Substitutions in a nanobody against a bacterial thioredoxin domain-containing protein

Target sequence: MIKEITNTDYKETIAATPAGVCIVFKELCPHCKNMEKVLEKFGQLMPAAVLLGLDIQKNPDAAKALGAERAPTVCVIKDGAVRRTKTGLMNPKELLALYQMG

Starting nanobody, numbered sequentially along its chain: QVQLVESGGGLVQPGGSLRLSCAASGFTSFIRAMGWYRQAPGKQRELVARFTNTGTIEYADSVKGRFTISGDNAKNTVYLQMNSLKPEDTAVYYCNAEYSPLFNRRREYDYWGQGTQVTVSS

In silico complex, binder last:
Amino acid sequence: MIKEITNTDYKETIAATPAGVCIVFKELCPHCKNMEKVLEKFGQLMPAAVLLGLDIQKNPDAAKALGAERAPTVCVIKDGAVRRTKTGLMNPKELLALYQMG
Amino acid sequence: QVQLVESGGGLVQPGGSLRLSCAASGFTSFIRAMGWYRQAPGKQRELVARFTNTGTIEYADSVKGRFTISGDNAKNTVYLQMNSLKPEDTAVYYCNAEYSPLFNRRREYDYWGQGTQVTVSS
């Protein structure tokens, strides 16, 4: 189950995350349909990765702080910090590569 | 698609304890909440306990202090510890998952398990 984070808890939650990804989404997001399947596949390939979600419309301050201007955006978290951010669609292979870049 | 499988129901004497389990499988990443509902014969299904993917926990007033909901993310499993059981707790207990697609967060789907019978009787 993806943990949804907010303007008020994103700093603490990210700081407590050794390795994971955050999907930045919005309420009506047709492009996020592909990312739903991508994230389910990623979770199977990397079961130890923490999965977080952030609604950009409800949490604009957190989204800005994570470097996300629009949905969908993926933020890679390593050692309690956002290391990489990529906007737009990607397949499971591309997400895994983004996650594993160190 | 989300599948829910309950276990742990049975017959117990008043004052006894049971632990229900609900294992979730399928597309579980976008479940927003999981919980337990119960339905006694001739009554409407009612909330027992629920927790959300933001960490909020809710209990029905009738079970507060006696029942505890918990989860194990590694196993995609939700538990209901039921202590100090009363005859009034006799019901079919259903696991529920509230699913919201990432591409349309306005839509919510309820997925239900098959139910497990809890009977509290002398």

Every binding verdict rests on a prediction of the interface, so structures and outcomes alike are computed rather than measured.

Problem 1. The starting nanobody is the first template, meaning the best design so far. What does F103->L in its CDR3 do? Solution. The substitution is predicted to be severely damaging. F103 rests against target C32 and K33 and forms a backbone hydrogen bond with target C29. The smaller leucine may not replace the ring's packing, but the variant has no reliable pose to confirm this.

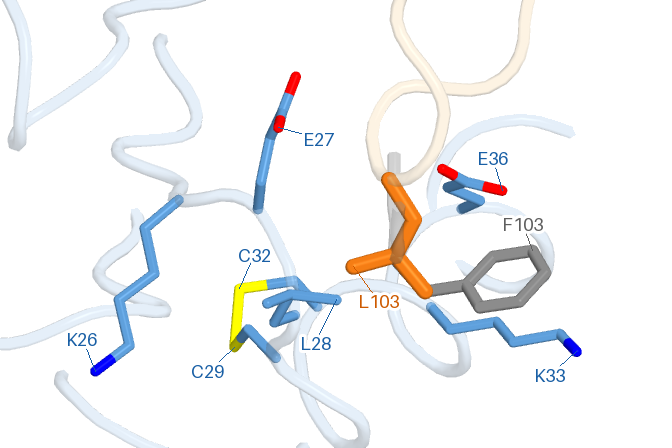
Binder F103->L near target C29, C32 and K33, with the old side chain gray, the new one orange and target residues blue. Only one of the repeated predictions is pictured each time, with dashes for its possible hydrogen bonds; the text counts only contacts that most of the models share.

Problem 2. How does the same template respond to T28->S in CDR1? Solution. Predicted affinity falls. Binder T28 only grazes target M1 and E40, and serine keeps its hydroxyl while dropping a methyl group. The variant cannot be placed confidently, so contacts do not explain the loss.

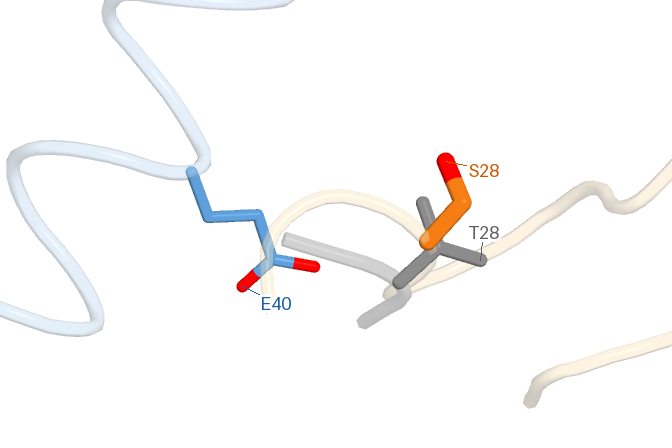
Binder T28->S beside target E40.

Problem 3. What follows from S29->L, also in CDR1? Solution. The predicted effect is positive, and this variant becomes the template. Leucine gives up serine's side-chain hydrogen bond to target E40 and its packing on I2, but keeps the backbone bonds to both and now packs against target L39, E40 and L51. Covering this largely hydrophobic patch probably outweighs the lost bond, even though binder F27 also leaves target E40.

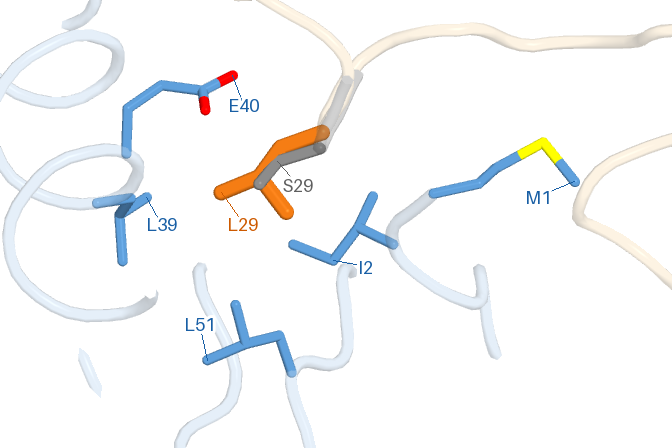
Binder S29->L among target M1, I2, L39, E40 and L51.

Problem 4. With binder L29 in place, how does the neighboring substitution F30->L fare? Solution. It is predicted to diminish binding, so F30 stays. The ring spans target I2, E36 and L39, whereas leucine reaches only E36. Binder L102 also loses target C32 and M35, and a new salt bridge from binder R32 to target E4 does not compensate. The site appears to need the broader side chain.

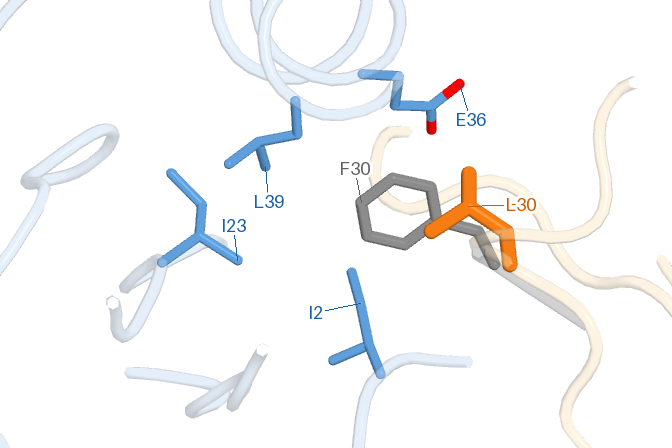
Binder F30->L with target I2, I23, E36 and L39.

Problem 5. What is the joint effect of T28->I, I31->L and R32->K in CDR1 and L102->M in CDR3? Solution. The result is a predicted loss, and none is kept. Binder position 28 loses its backbone hydrogen bond to target E40, position 31 loosens from target M1, and position 32 remains peripheral. M102 reaches target I23 but gives up M35 and a backbone bond to E36. Binder N53 also loosens from target I2 and E4. No single substitution can be blamed.

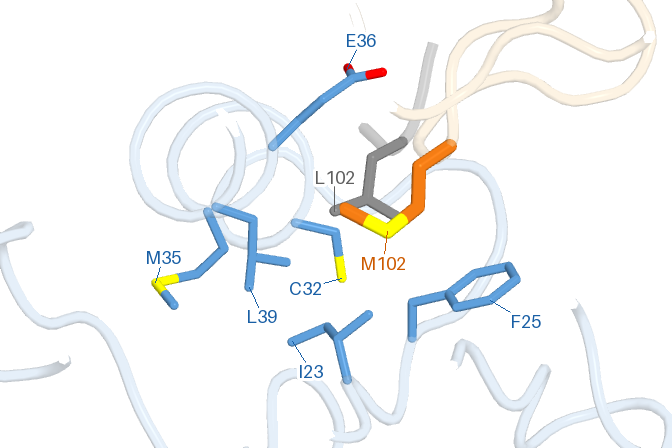
Binder L102->M with target I23, F25, C32, M35, E36 and L39.

Problem 6. What happens with L102->I alone? Solution. Predicted affinity drops, and the template keeps leucine. Both isomers pack on target F25 and E36 and bond to E36 through the backbone, but isoleucine misses target C32 and M35. Its branch lies closer to the backbone, which suggests that shape matters here as well as hydrophobicity.

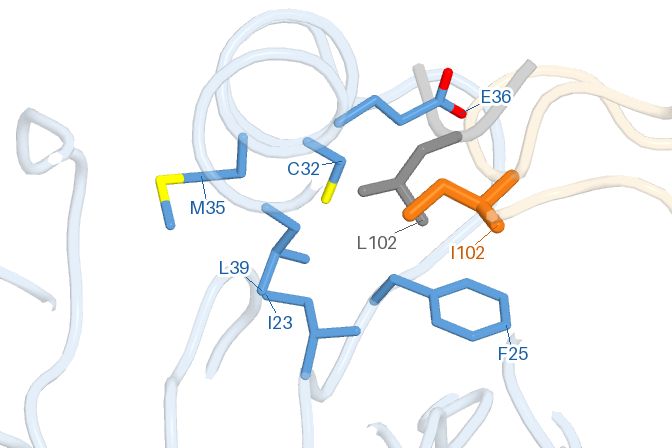
Binder L102->I near target F25, C32, M35 and E36.

Problem 7. How does T28->S behave on the template carrying L29? Solution. The predicted effect is negative, so threonine remains. Either residue makes a backbone hydrogen bond to target E40, and the only contact lost is between binder L102 and target M35. Threonine's branch may steady CDR1, though the contacts offer little explanation.

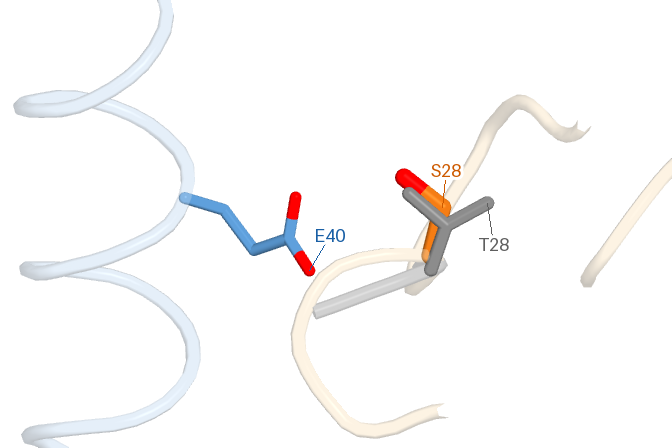
Binder T28->S next to target E40.

Problem 8. What does N104->T do in CDR3? Solution. This variant is predicted to be damaging and is set aside. Asparagine packs on target L28, while the shorter threonine merely brushes target E27 and L28. The backbone bond of binder F103 also shifts from target C29 to L28. Position 104 seems to need enough reach to cover this target loop.

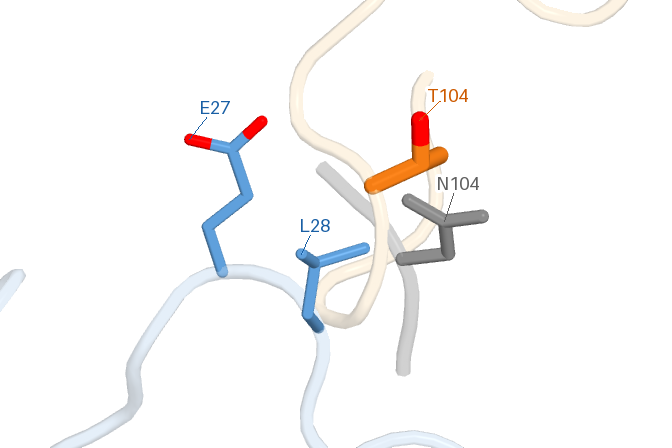
Binder N104->T with target E27 and L28.

Problem 9. How does a variant combining G26->R in CDR1, T52->V in CDR2, and F103->G and N104->Y in CDR3 compare? Solution. It is predicted to boost binding, and all four substitutions enter the template. Binder positions 26 and 52 have little target contact before or after. G103 gives up the ring's packing but forms backbone hydrogen bonds with both target L28 and C29. Y104 extends its position's reach from target L28 to C29, P30 and K33. Glycine plausibly lets the backbone settle while tyrosine takes over the packing, but the credit belongs to the set.

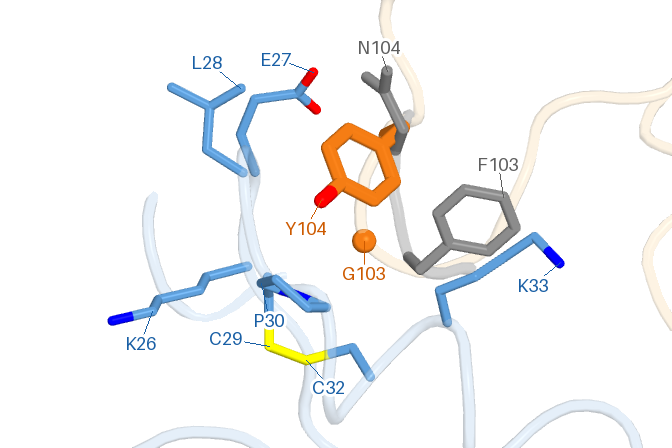
Binder F103->G and N104->Y with target L28, C29, P30, C32 and K33.

Problem 10. With Y104 present, what does G103->Y do? Solution. Predicted affinity falls sharply, so glycine stays. G103 pairs its backbone with target L28 and C29, and a bulky ring beside Y104 may disturb that close approach. This is uncertain, because the variant yields no dependable pose.

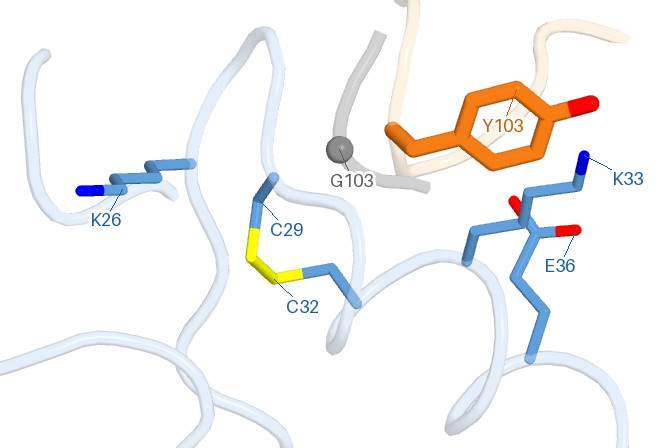
Binder G103->Y near target K26, C29, C32, K33 and E36.

Problem 11. What is the effect of F27->R in CDR1? Solution. It brings a predicted loss and is not kept. Binder F27 packs against target E40. Arginine could in principle pair with that carboxylate, yet it makes no lasting target contact, so packing appears to be surrendered for nothing.

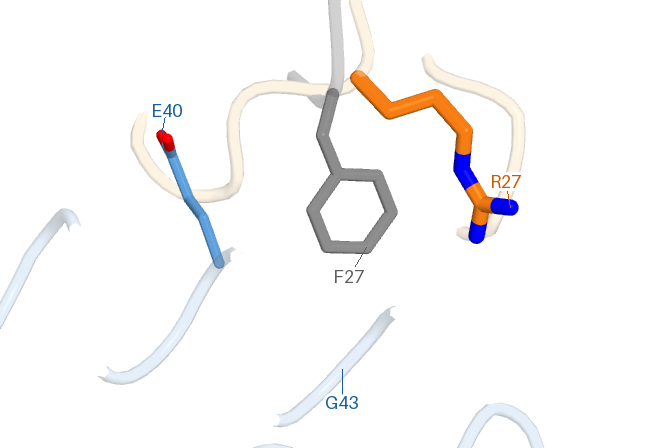
Binder F27->R with target E40 and G43.

Problem 12. How does R26->N, one position earlier, change matters? Solution. It is predicted to be advantageous and gives the new template. Arginine only skims target E40, and asparagine has no persistent contact, so the benefit is probably indirect. Binder F27 now packs on target M1, while binder T28 and the L29 backbone hydrogen-bond to target E40, although L29 loses target L39. CDR1 seems to seat itself better.

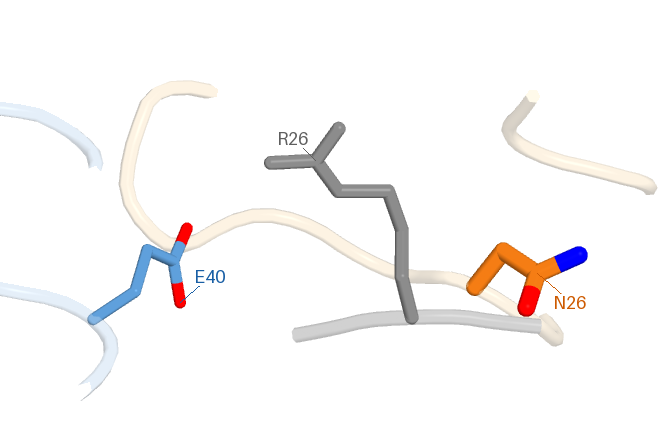
Binder R26->N near target E40.

Problem 13. What does F27->R do alongside N26? Solution. The predicted effect is negative, and F27 is retained. Arginine does form a salt bridge with target E40 here, but the ring's packing on target M1 disappears, as do the hydrogen bonds from binder T28 and L29 to E40. The new charge pair apparently repays less than it displaces.

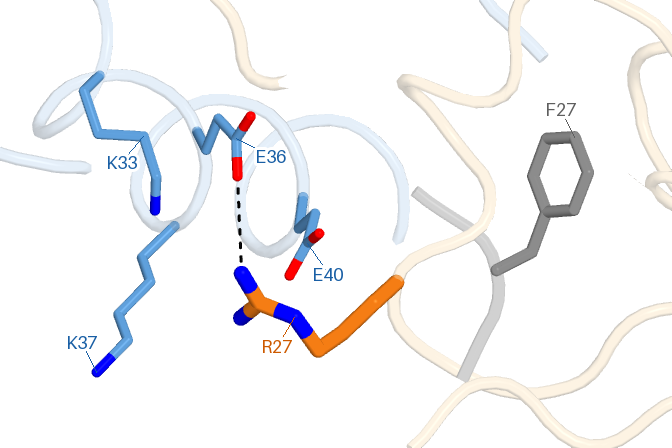
Binder F27->R with target K33, E36, K37 and E40, the old binder laid onto the new pose.

Problem 14. What comes of R106->N in CDR3? Solution. It is predicted to be tolerated, with essentially no change, and the template keeps R106. Both residues pack on target E27 and hydrogen-bond to it through the backbone. Neither contact requires a positive charge, which likely explains the indifference.

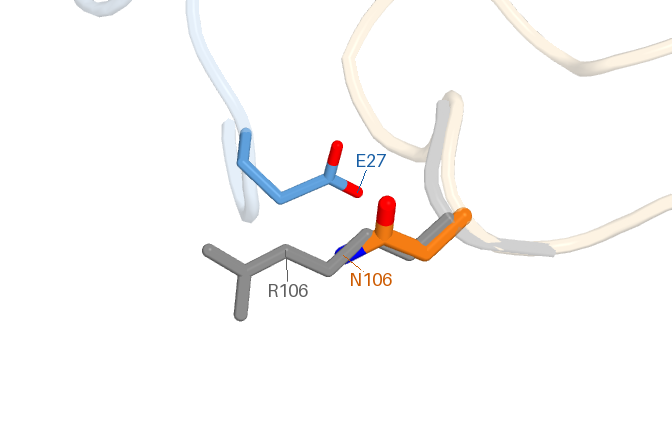
Binder R106->N beside target E27.

Problem 15. How does T28->S fare on the template carrying N26? Solution. The predicted loss is large, so T28 stays. Threonine hydrogen-bonds to target E40, whereas serine hardly reaches it despite also having a hydroxyl. Binder L29 loses its bond to E40 too, and Y104 slips off target C29 and P30. As serine fares worse in every setting tried, threonine's methyl group probably helps hold the loop in shape.

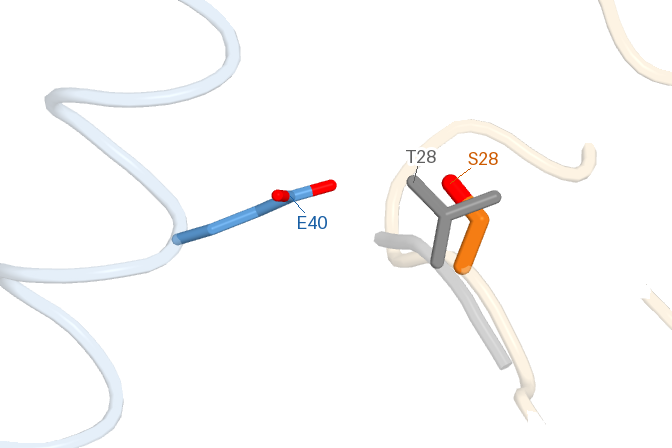
Binder T28->S with target E40.

Problem 16. What does G103->Y do on this same template? Solution. It is predicted to diminish binding and is not adopted. Tyrosine packs on target C29, C32, K33 and E36, but keeps only the backbone bond to target L28, losing the one to C29. Binder Y99, P101 and L102 lose packing on target E36, K33 and C32, respectively. The ring seems to take surface from its neighbors.

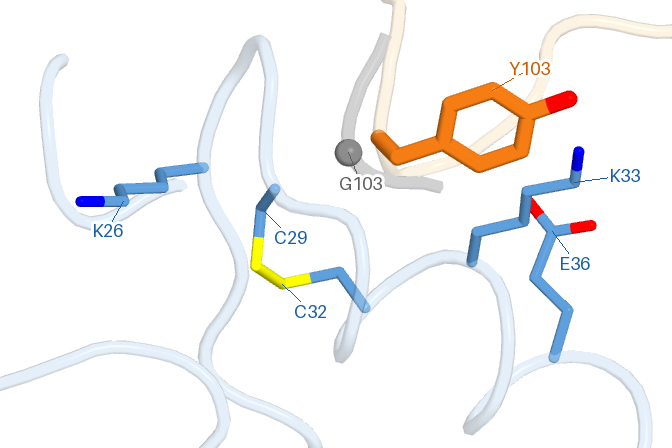
Binder G103->Y among target K26, C29, C32, K33 and E36.

The best design overall is variant 12, which differs from the start by G26->N, S29->L, T52->V, F103->G and N104->Y. Its predicted gain over the start is large, and its modelled interface is moderately confident.

Final sequence: QVQLVESGGGLVQPGGSLRLSCAASNFTLFIRAMGWYRQAPGKQRELVARFVNTGTIEYADSVKGRFTISGDNAKNTVYLQMNSLKPEDTAVYYCNAEYSPLGYRRREYDYWGQGTQVTVSS

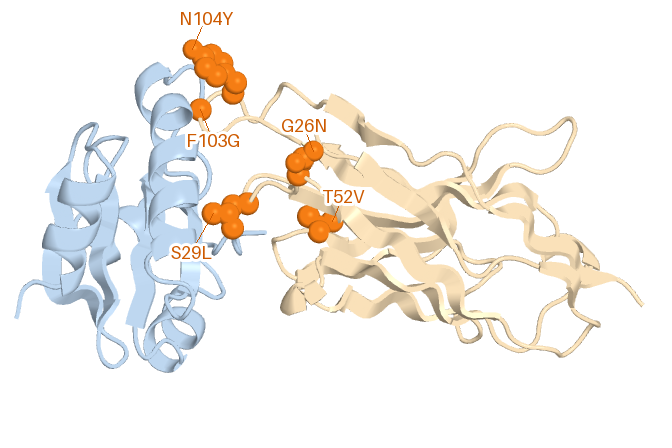
The whole final complex, with the target pale blue, the binder pale orange and side chains that differ from the start as orange spheres.

In CDR1, the predictions favor hydrophobic side chains against the target's N-terminus and the helix bearing E36 to E40: F27 on target M1, L29 on target I2 and L51, and the broad F30 ring across target I2, E36, L39 and E40. Binder T28 bonds to target E40, and asparagine is preferred to arginine at position 26. Binder R32 and R105 form salt bridges with target E4, and binder N53 hydrogen-bonds to target I2 and E4, though these residues are not tested individually.

In CDR3, the predictions favor leucine at 102 against target F25 and C32, and the pairing of G103, whose backbone bonds to target L28 and C29, with Y104, which covers target L28 to P30 and K33. Position 106 accepts either arginine or asparagine. They disfavor arginine at 27, serine at 28, leucine at 30 and isoleucine at 102, as well as leucine for F103, threonine for N104, and tyrosine at 103 beside Y104. Close packing that preserves the backbone hydrogen bonds is predicted to serve this target better than added charge near E40.